# Residue replacements in a minibinder against a PadR family regulator

The target is a bacterial DNA-binding PadR family transcriptional regulator.

Target sequence: MNRSHLGEMELMVLLVVVRLGDNAYGVPISKELLILAEREVSLGSIYAALGRLESKGFVSSSLGEPTPERGGRAKQYFRVTNSGVQALKLTRVTLTRLWNDVPLLQ

Starting minibinder sequence: DEEELEALMEELEEEFGEDDEEIEDAMGLFTFLYRKAMRNGGNLSGLERFANAFAKSSKNVEDPDLRKALQRLAKKFKKFIKKLKQ

Predicted starting complex, target first:
Amino acid sequence: MNRSHLGEMELMVLLVVVRLGDNAYGVPISKELLILAEREVSLGSIYAALGRLESKGFVSSSLGEPTPERGGRAKQYFRVTNSGVQALKLTRVTLTRLWNDVPLLQ
Amino acid sequence: DEEELEALMEELEEEFGEDDEEIEDAMGLFTFLYRKAMRNGGNLSGLERFANAFAKSSKNVEDPDLRKALQRLAKKFKKFIKKLKQ
């Protein structure tokens, strides 16, 4: 296994980026983590995870046009890359295999 | 480098706290862009473009208290960038 392994926060953030499609930036990511994972995660932690994901090539970012939702303020959008999708798929397979071999968890 | 960013973020958290998602988002995004600039040989152009766009758009915020807070935040971002360039 190389250094492209996803940490727990990176895994959750990357999954949420996939879920959000064209609207992925800090605030919607935080709200989705609270709703779906019941995790209160600071925006600082989310942006730190996004930086690590971008470094690994799993997300790309662009400075987006203002939207009505924020009164026209600039924001940076994040999108999953093909490598990011493959990293997610590999992680799911790996975790599933590990989970299935533990009788206490069955 | 990281020490100066961390000192700035501590200062900003004390001044603004966690009372507004837009302020917290801007602070998080600034750290993301700073770290990206440092990975790219210290090229501050992206960070400067963000700080300028943030300052410009903050003038259009209808809530006067939030508008003033965002303008203060923009000044802090620009001051920090100016120090980095000297």

All structures here, and all calls of stronger, weaker or unchanged binding, are computed rather than measured.

1. The first mutant is E22A. In the starting design, our initial parent sequence, Glu22 on binder helix 2 lies against target Arg73 and forms a salt bridge with it. Predicted affinity falls, so Glu22 stays. Ala22 still touches Arg73 but cannot pair with its charge, which probably costs more than is recovered by a new hydrogen bond from binder Ser57 to the backbone of target Gly72.

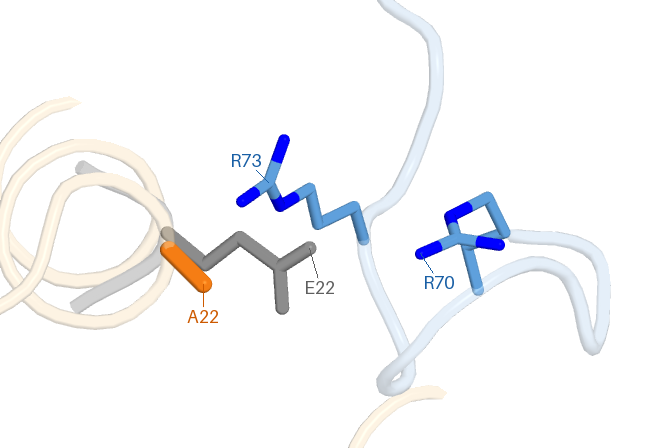
E22A, with the old side chain in gray, the new one in orange, and target Arg70 and Arg73 in blue. The close-ups each come from a single predicted structure, whose polar contacts are dashed; the text goes by what most predictions agree on, which may be fewer bonds.

2. L29G+F32K changes two helix 2 residues. Leu29 rests on target Tyr47 and Gln76, while Phe32 covers target Tyr47, Leu50, Gly51, Glu54, Ser61 and Phe78. The result is a large predicted loss, and the mutant is dropped. It cannot be placed reliably on the target. Glycine may destabilize the helix, and lysine may suit this largely nonpolar patch poorly, but the two effects cannot be separated.

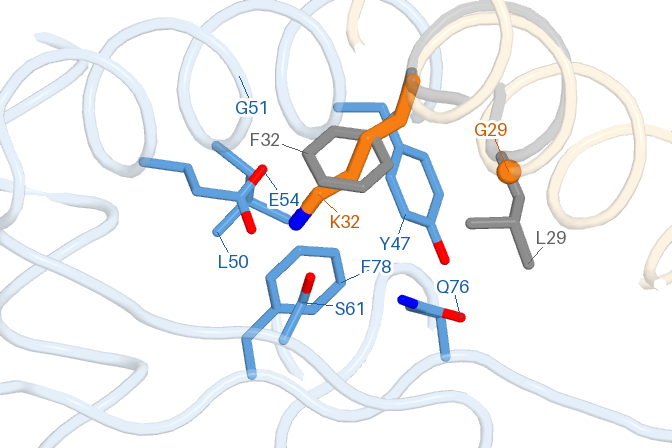
L29G+F32K laid onto the earlier design's pose, near target Tyr47, Leu50, Gln76 and Phe78.

3. In E22D+D25N, the binder's Glu22 is the partner of target Arg73, and its Asp25 contacts target Val27 and hydrogen-bonds to target Tyr47. Predicted binding is weaker, and the parent sequence stands. Asn25 keeps those contacts, whereas the shorter Asp22 finds no stable partner. Lost reach at position 22, lost charge at position 25, or both could be responsible.

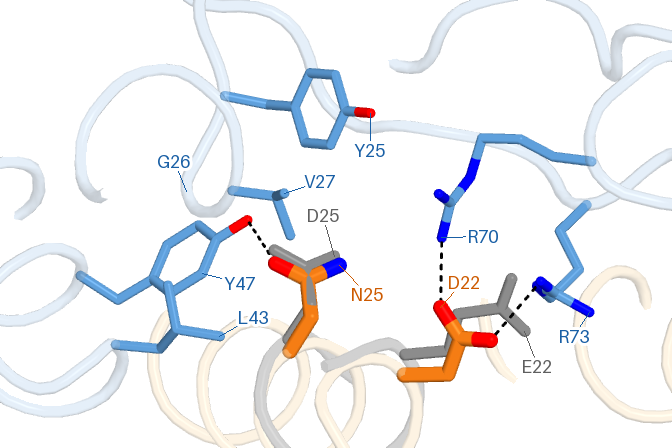
E22D+D25N with target Val27, Tyr47 and Arg73.

4. D25L+L33Y replaces binder Asp25, which sits against target Val27 and Tyr47, and binder Leu33, which only grazes target Gln76. The pair is expected to reduce affinity sharply and is discarded. No trustworthy binding geometry emerges. Leucine cannot make the aspartate's hydrogen bond and tyrosine may crowd the interface, but both explanations are conjecture.

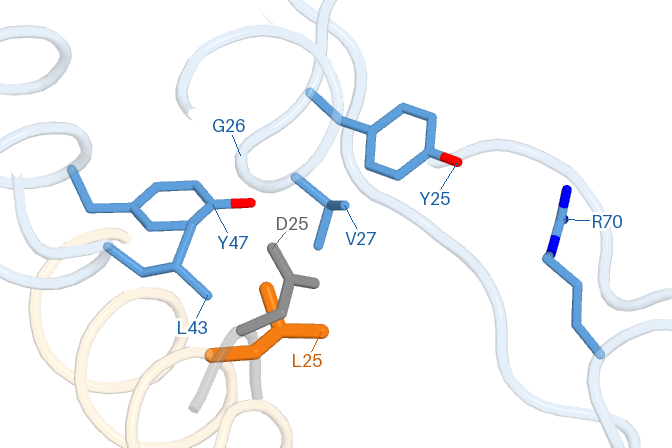
D25L beside target Tyr25, Gly26, Val27 and Tyr47.

5. E24N alters a helix 2 glutamate that just brushes target Leu43. Predicted affinity is essentially unchanged, and the parent sequence keeps Glu24. Asn24 makes the same marginal contact, suggesting that the charge here contributes little.

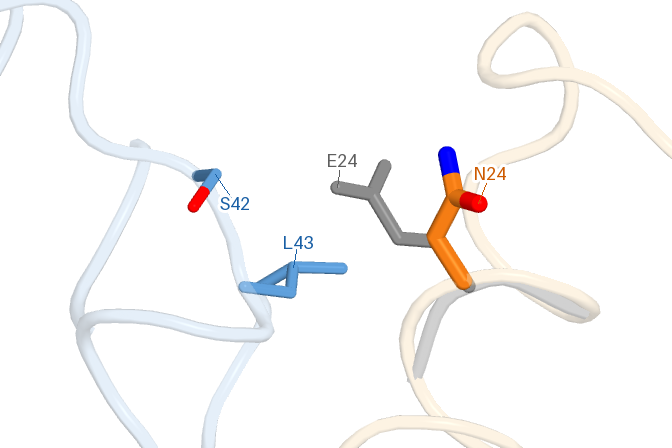
E24N next to target Ser42 and Leu43.

6. L29A shortens the binder leucine that lies on target Tyr47 and Gln76. This brings a large predicted gain, and the mutant becomes the parent sequence. Ala29 retains the Tyr47 contact and gives up Gln76. One helical turn away, binder Asp25 now meets target Tyr25 and hydrogen-bonds to the backbone of target Gly26 and Val27. The leucine probably held the helix off the surface, and a methyl group lets it settle so that the carboxylate can reach the backbone amides.

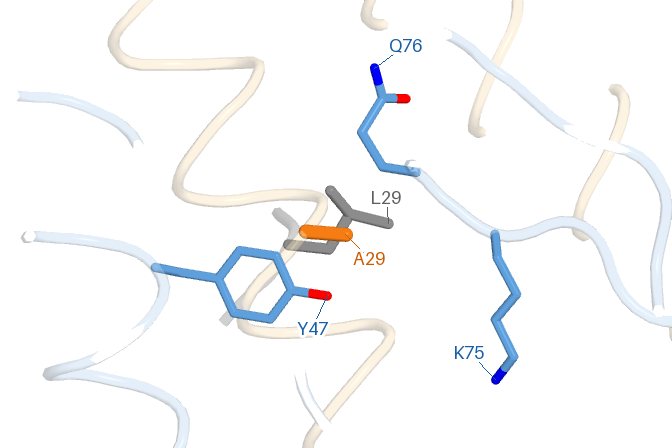
L29A with target Tyr47, Lys75 and Gln76.

7. F32T replaces the binder ring that now spans target Leu50, Gly51, Glu54, Ser61, Gln76 and Phe78. Predicted affinity falls, and Phe32 is retained. Thr32 only skims target Tyr47, Gly51 and Phe78. Binder Lys36 loses its hydrogen bond to target Ser61, and binder Arg39 loses its polar links to target Glu54 and Ser55, though it now leans on Ser55. Threonine seems too small to fill the patch and keep these neighbors in position.

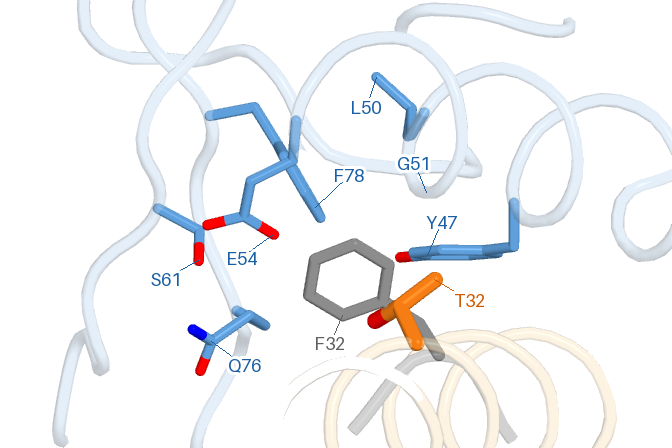
F32T among target Tyr47, Leu50, Gly51, Glu54 and Phe78.

8. S57A lies on binder helix 3, where Ser57 touches target Pro66 and Arg73 and hydrogen-bonds to the backbone of target Ala74. Predicted binding holds about level, and the replacement is not adopted. Ala57 still contacts Pro66 and Arg73, but the hydrogen bond disappears, as does the contact between binder Ala53 and target Leu63. The bond apparently adds little, perhaps because water can substitute for it.

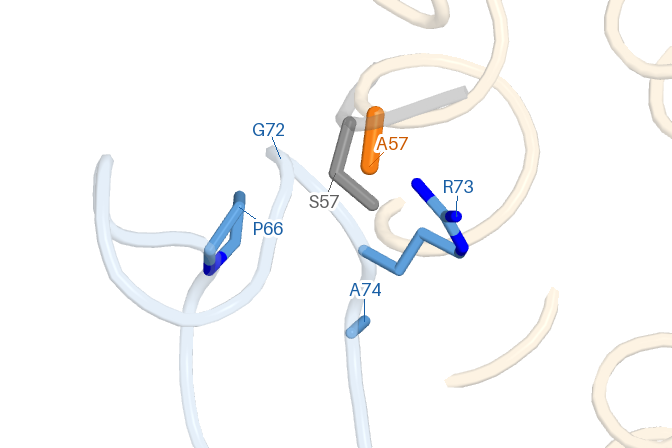
S57A against target Pro66, Gly72, Arg73 and Ala74.

9. E24Q+F50Y changes two peripheral binder residues. Glu24 brushes target Leu43, and Phe50 on helix 3 lightly touches target Leu63, Ala74, Lys75 and Gln76. Predicted affinity rises, and both replacements enter the parent sequence. Neither new side chain makes more than glancing contact, but target Arg73 changes partners. It gains packing and a salt bridge with binder Asp25 and contact with binder Phe54, while binder Glu22 stops packing against it and loses a salt bridge to target Lys75. This rearrangement may explain the gain, which cannot be assigned to either replacement alone.

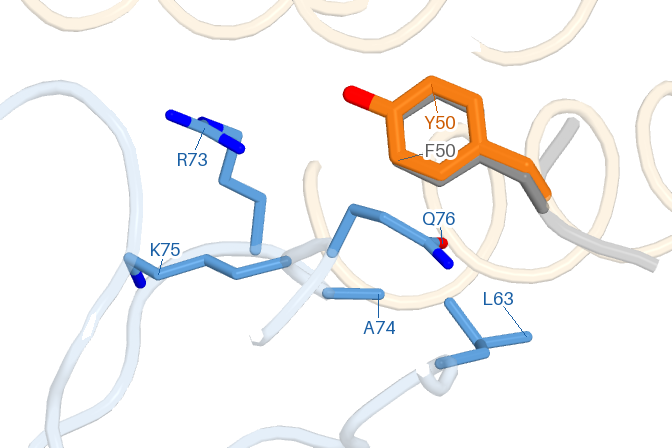
F50Y near target Leu63, Arg73, Ala74 and Gln76.

10. A26L+A53D replaces two binder alanines: Ala26, at the edge of target Arg73, and Ala53, which sits on target Leu63. The mutant shows a predicted loss and is set aside. Leu26 presses on Arg73, while Asp53 hardly reaches Leu63. Binder Glu22 and Tyr50 gain contacts, but binder Asp25 loses its packing with Arg73 and its bond to the backbone of target Val27, and binder Ser57 leaves target Pro66. The leucine may crowd Asp25, and a carboxylate is probably a poor neighbor for Leu63.

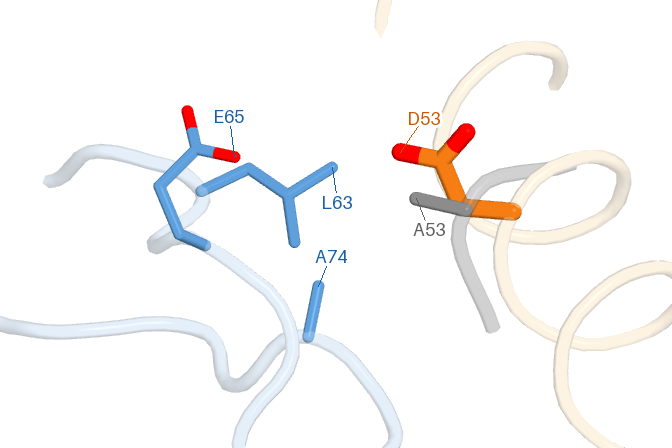
A53D with target Leu63, Glu65 and Ala74.

11. E22D+L70F involves two binder residues near target Arg73: Glu22 forms a salt bridge with it, and Leu70 on helix 4 grazes it. Predicted affinity stays about the same, so neither replacement is carried forward. Both new side chains lie against Arg73, and Asp22 keeps the salt bridge. Unlike in mutant 3, the shorter acid reaches its partner, so its suitability seems to depend on the surrounding residues.

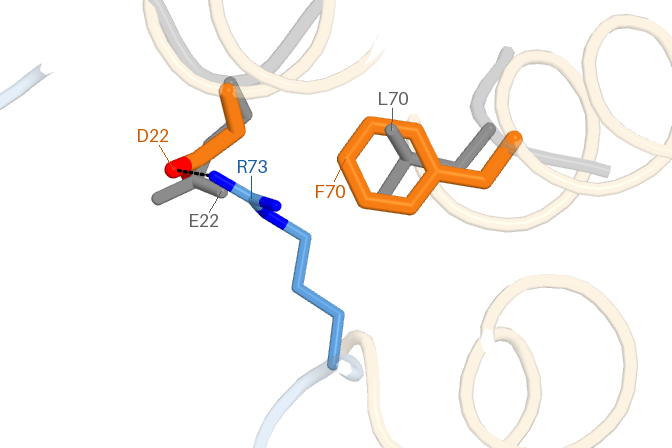
E22D+L70F around target Arg73.

12. In E21Q+S57D, binder Glu21 starts out touching target Val27 and paired with target Lys31, while binder Ser57 contacts target Pro66, Arg73 and the Ala74 backbone. There is no appreciable change in predicted binding, and the parent sequence stands. Gln21 keeps Val27 without the salt bridge. Asp57 preserves the serine's contacts and also packs against Ala74, while binder Ala53 slips off target Leu63. Either both positions are tolerant or the effects cancel.

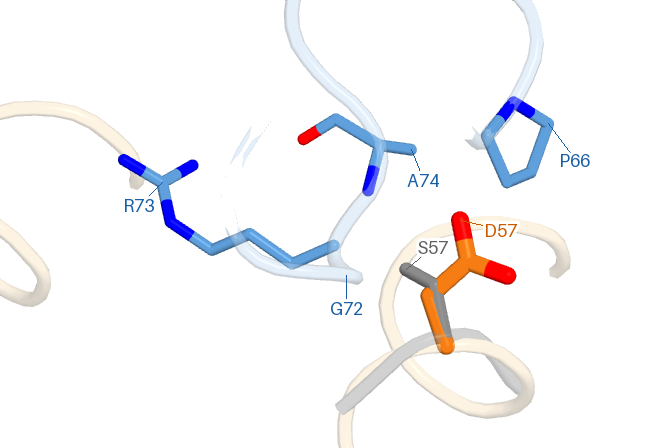
S57D beside target Pro66, Arg73 and Ala74.

13. Q24K puts a positive charge where binder Gln24 skims target Leu43. The predicted effect is neutral, and Gln24 stays. Lys24 is no more engaged than the glutamine was, consistent with a side chain that mostly faces solvent.

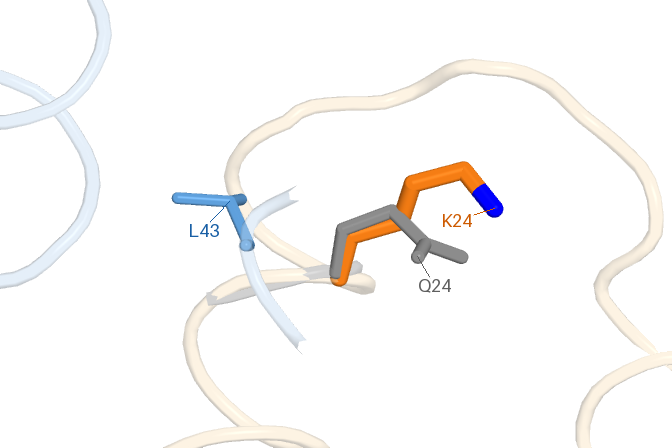
Q24K next to target Leu43.

14. D25M+F54Q replaces binder Phe54, which lies on target Arg73, and binder Asp25, which hydrogen-bonds to target Tyr47 and the Gly26 and Val27 backbone while pairing with Arg73. Predicted binding is weaker, and the mutant is not kept. Met25 occupies much the same site without any of those polar bonds, and Gln54 hydrogen-bonds to Arg73. Binder Glu21 also loses its salt bridge to target Lys31, and binder Phe32 loses target Tyr47 and Gln76. Nonpolar contact probably cannot replace the aspartate's network, though F54Q may contribute.

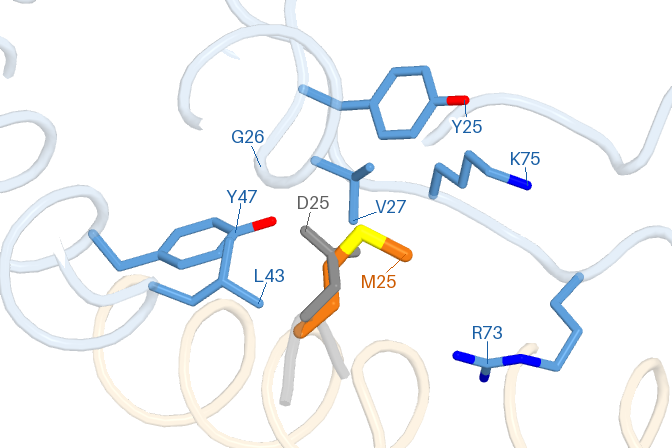
D25M among target Tyr25, Gly26, Val27, Tyr47, Arg73 and Lys75.

15. Q24L+D25A changes binder Gln24, on the fringe of target Leu43, and binder Asp25, with its bonds to target Gly26, Val27, Tyr47 and Arg73. The combination is expected to reduce affinity and is dropped. Leu24 now rests on Leu43, but Ala25 makes only faint contacts. Binder Glu22 picks up target Tyr25, while binder Glu21 and Ala29 lose their partners. The missing carboxylate is the likelier cause, although it is not tested alone.

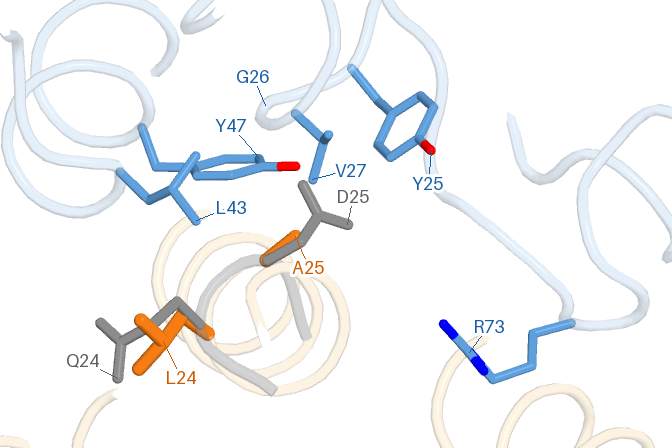
Q24L+D25A with target Tyr25, Val27, Leu43 and Tyr47.

16. F32S+V61Q replaces binder Phe32, spread over the patch around target Tyr47, Leu50 and Phe78, and the binder's loop residue Val61, which brushes target Gly72 and Arg73. Predicted affinity falls, leaving the parent sequence as it is. Ser32 retains only Tyr47, Gln61 has no persistent contact, and binder Arg39 loses its hydrogen bond to target Ser55. As with F32T, a small polar side chain probably leaves the patch uncovered.

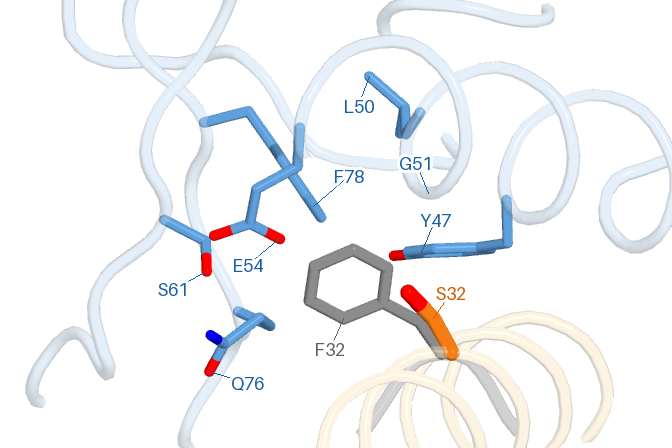
F32S facing target Tyr47, Leu50, Glu54 and Phe78.

17. A29K puts a long, charged side chain where binder Ala29 meets target Tyr47. The outcome is a predicted loss, and alanine stays. Lys29 keeps Tyr47 and reaches target Leu63, as do binder Phe32 and Leu33. However, binder Asp25 loses its backbone bonds to target Gly26 and Val27 and its packing with target Arg73. Those bonds are also absent with Leu29, supporting the idea that bulk here keeps Asp25 from seating.

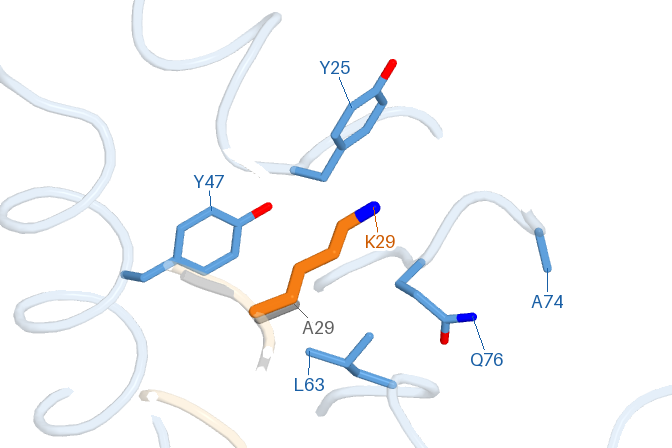
A29K with target Tyr25, Tyr47, Leu63 and Gln76.

18. Q24Y introduces a ring where binder Gln24 lightly touches target Leu43. Predicted affinity is much the same, and the replacement is not taken up. Tyr24 remains peripheral, and binder Phe32 loses contact with target Tyr47 at no evident net cost. The indifference of position 24 hints that F50Y matters more in mutant 9, although no mutant isolates it.

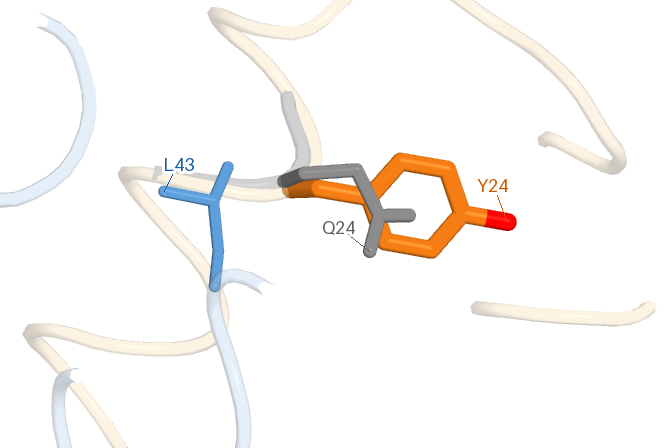
Q24Y beside target Leu43.

The best design is mutant 9, which carries E24Q+L29A+F50Y relative to the start. Its predicted binding is far stronger than the starting design's, and its interface is modelled with confidence.

Final sequence: DEEELEALMEELEEEFGEDDEEIQDAMGAFTFLYRKAMRNGGNLSGLERYANAFAKSSKNVEDPDLRKALQRLAKKFKKFIKKLKQ

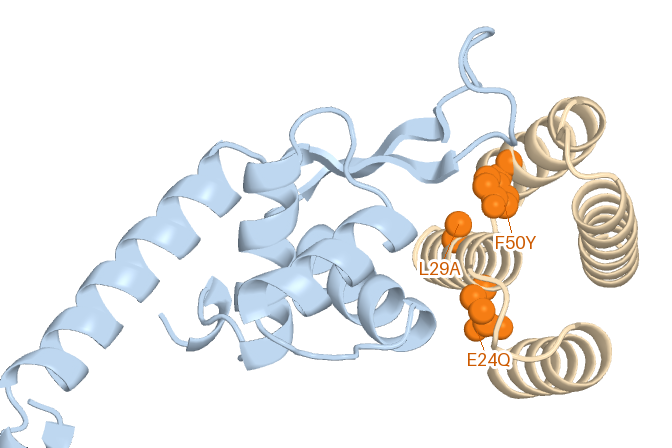
The whole final complex, with the target in pale blue, the binder in pale orange, and the E24Q, L29A and F50Y side chains as orange spheres.

The predictions favor a binder whose helix 2 lies close against the target, with positions 25, 29 and 32 carrying the interface. Position 25 suits an aspartate, which can bond to target Tyr47, Arg73 and the backbone of Gly26 and Val27. Every mutant lacking it has weaker predicted binding, though each also carries a second replacement. Position 29 suits alanine, apparently because it lets that aspartate seat. Position 32 suits a broad nonpolar ring, with phenylalanine covering target Leu50, Gly51 and Phe78.

Around this core, the predictions favor an acid at binder position 22 that reaches target Arg73. In the final model, binder Lys36 and Arg39 pair with target Glu54, and helix 3 sets Ala53 on target Leu63 and Phe54 on target Arg73. Binder Tyr50 is favored together with Gln24, although position 24 accepts varied side chains, and position 57 also appears tolerant. The changes to avoid are long side chains at binder position 29, small polar ones at 32, and loss of the acid at 22 or 25. Bulk at 26 combined with an acid at 53 is also disfavored, and extra contacts are not expected to help when they come at the expense of the bonds made by binder Asp25.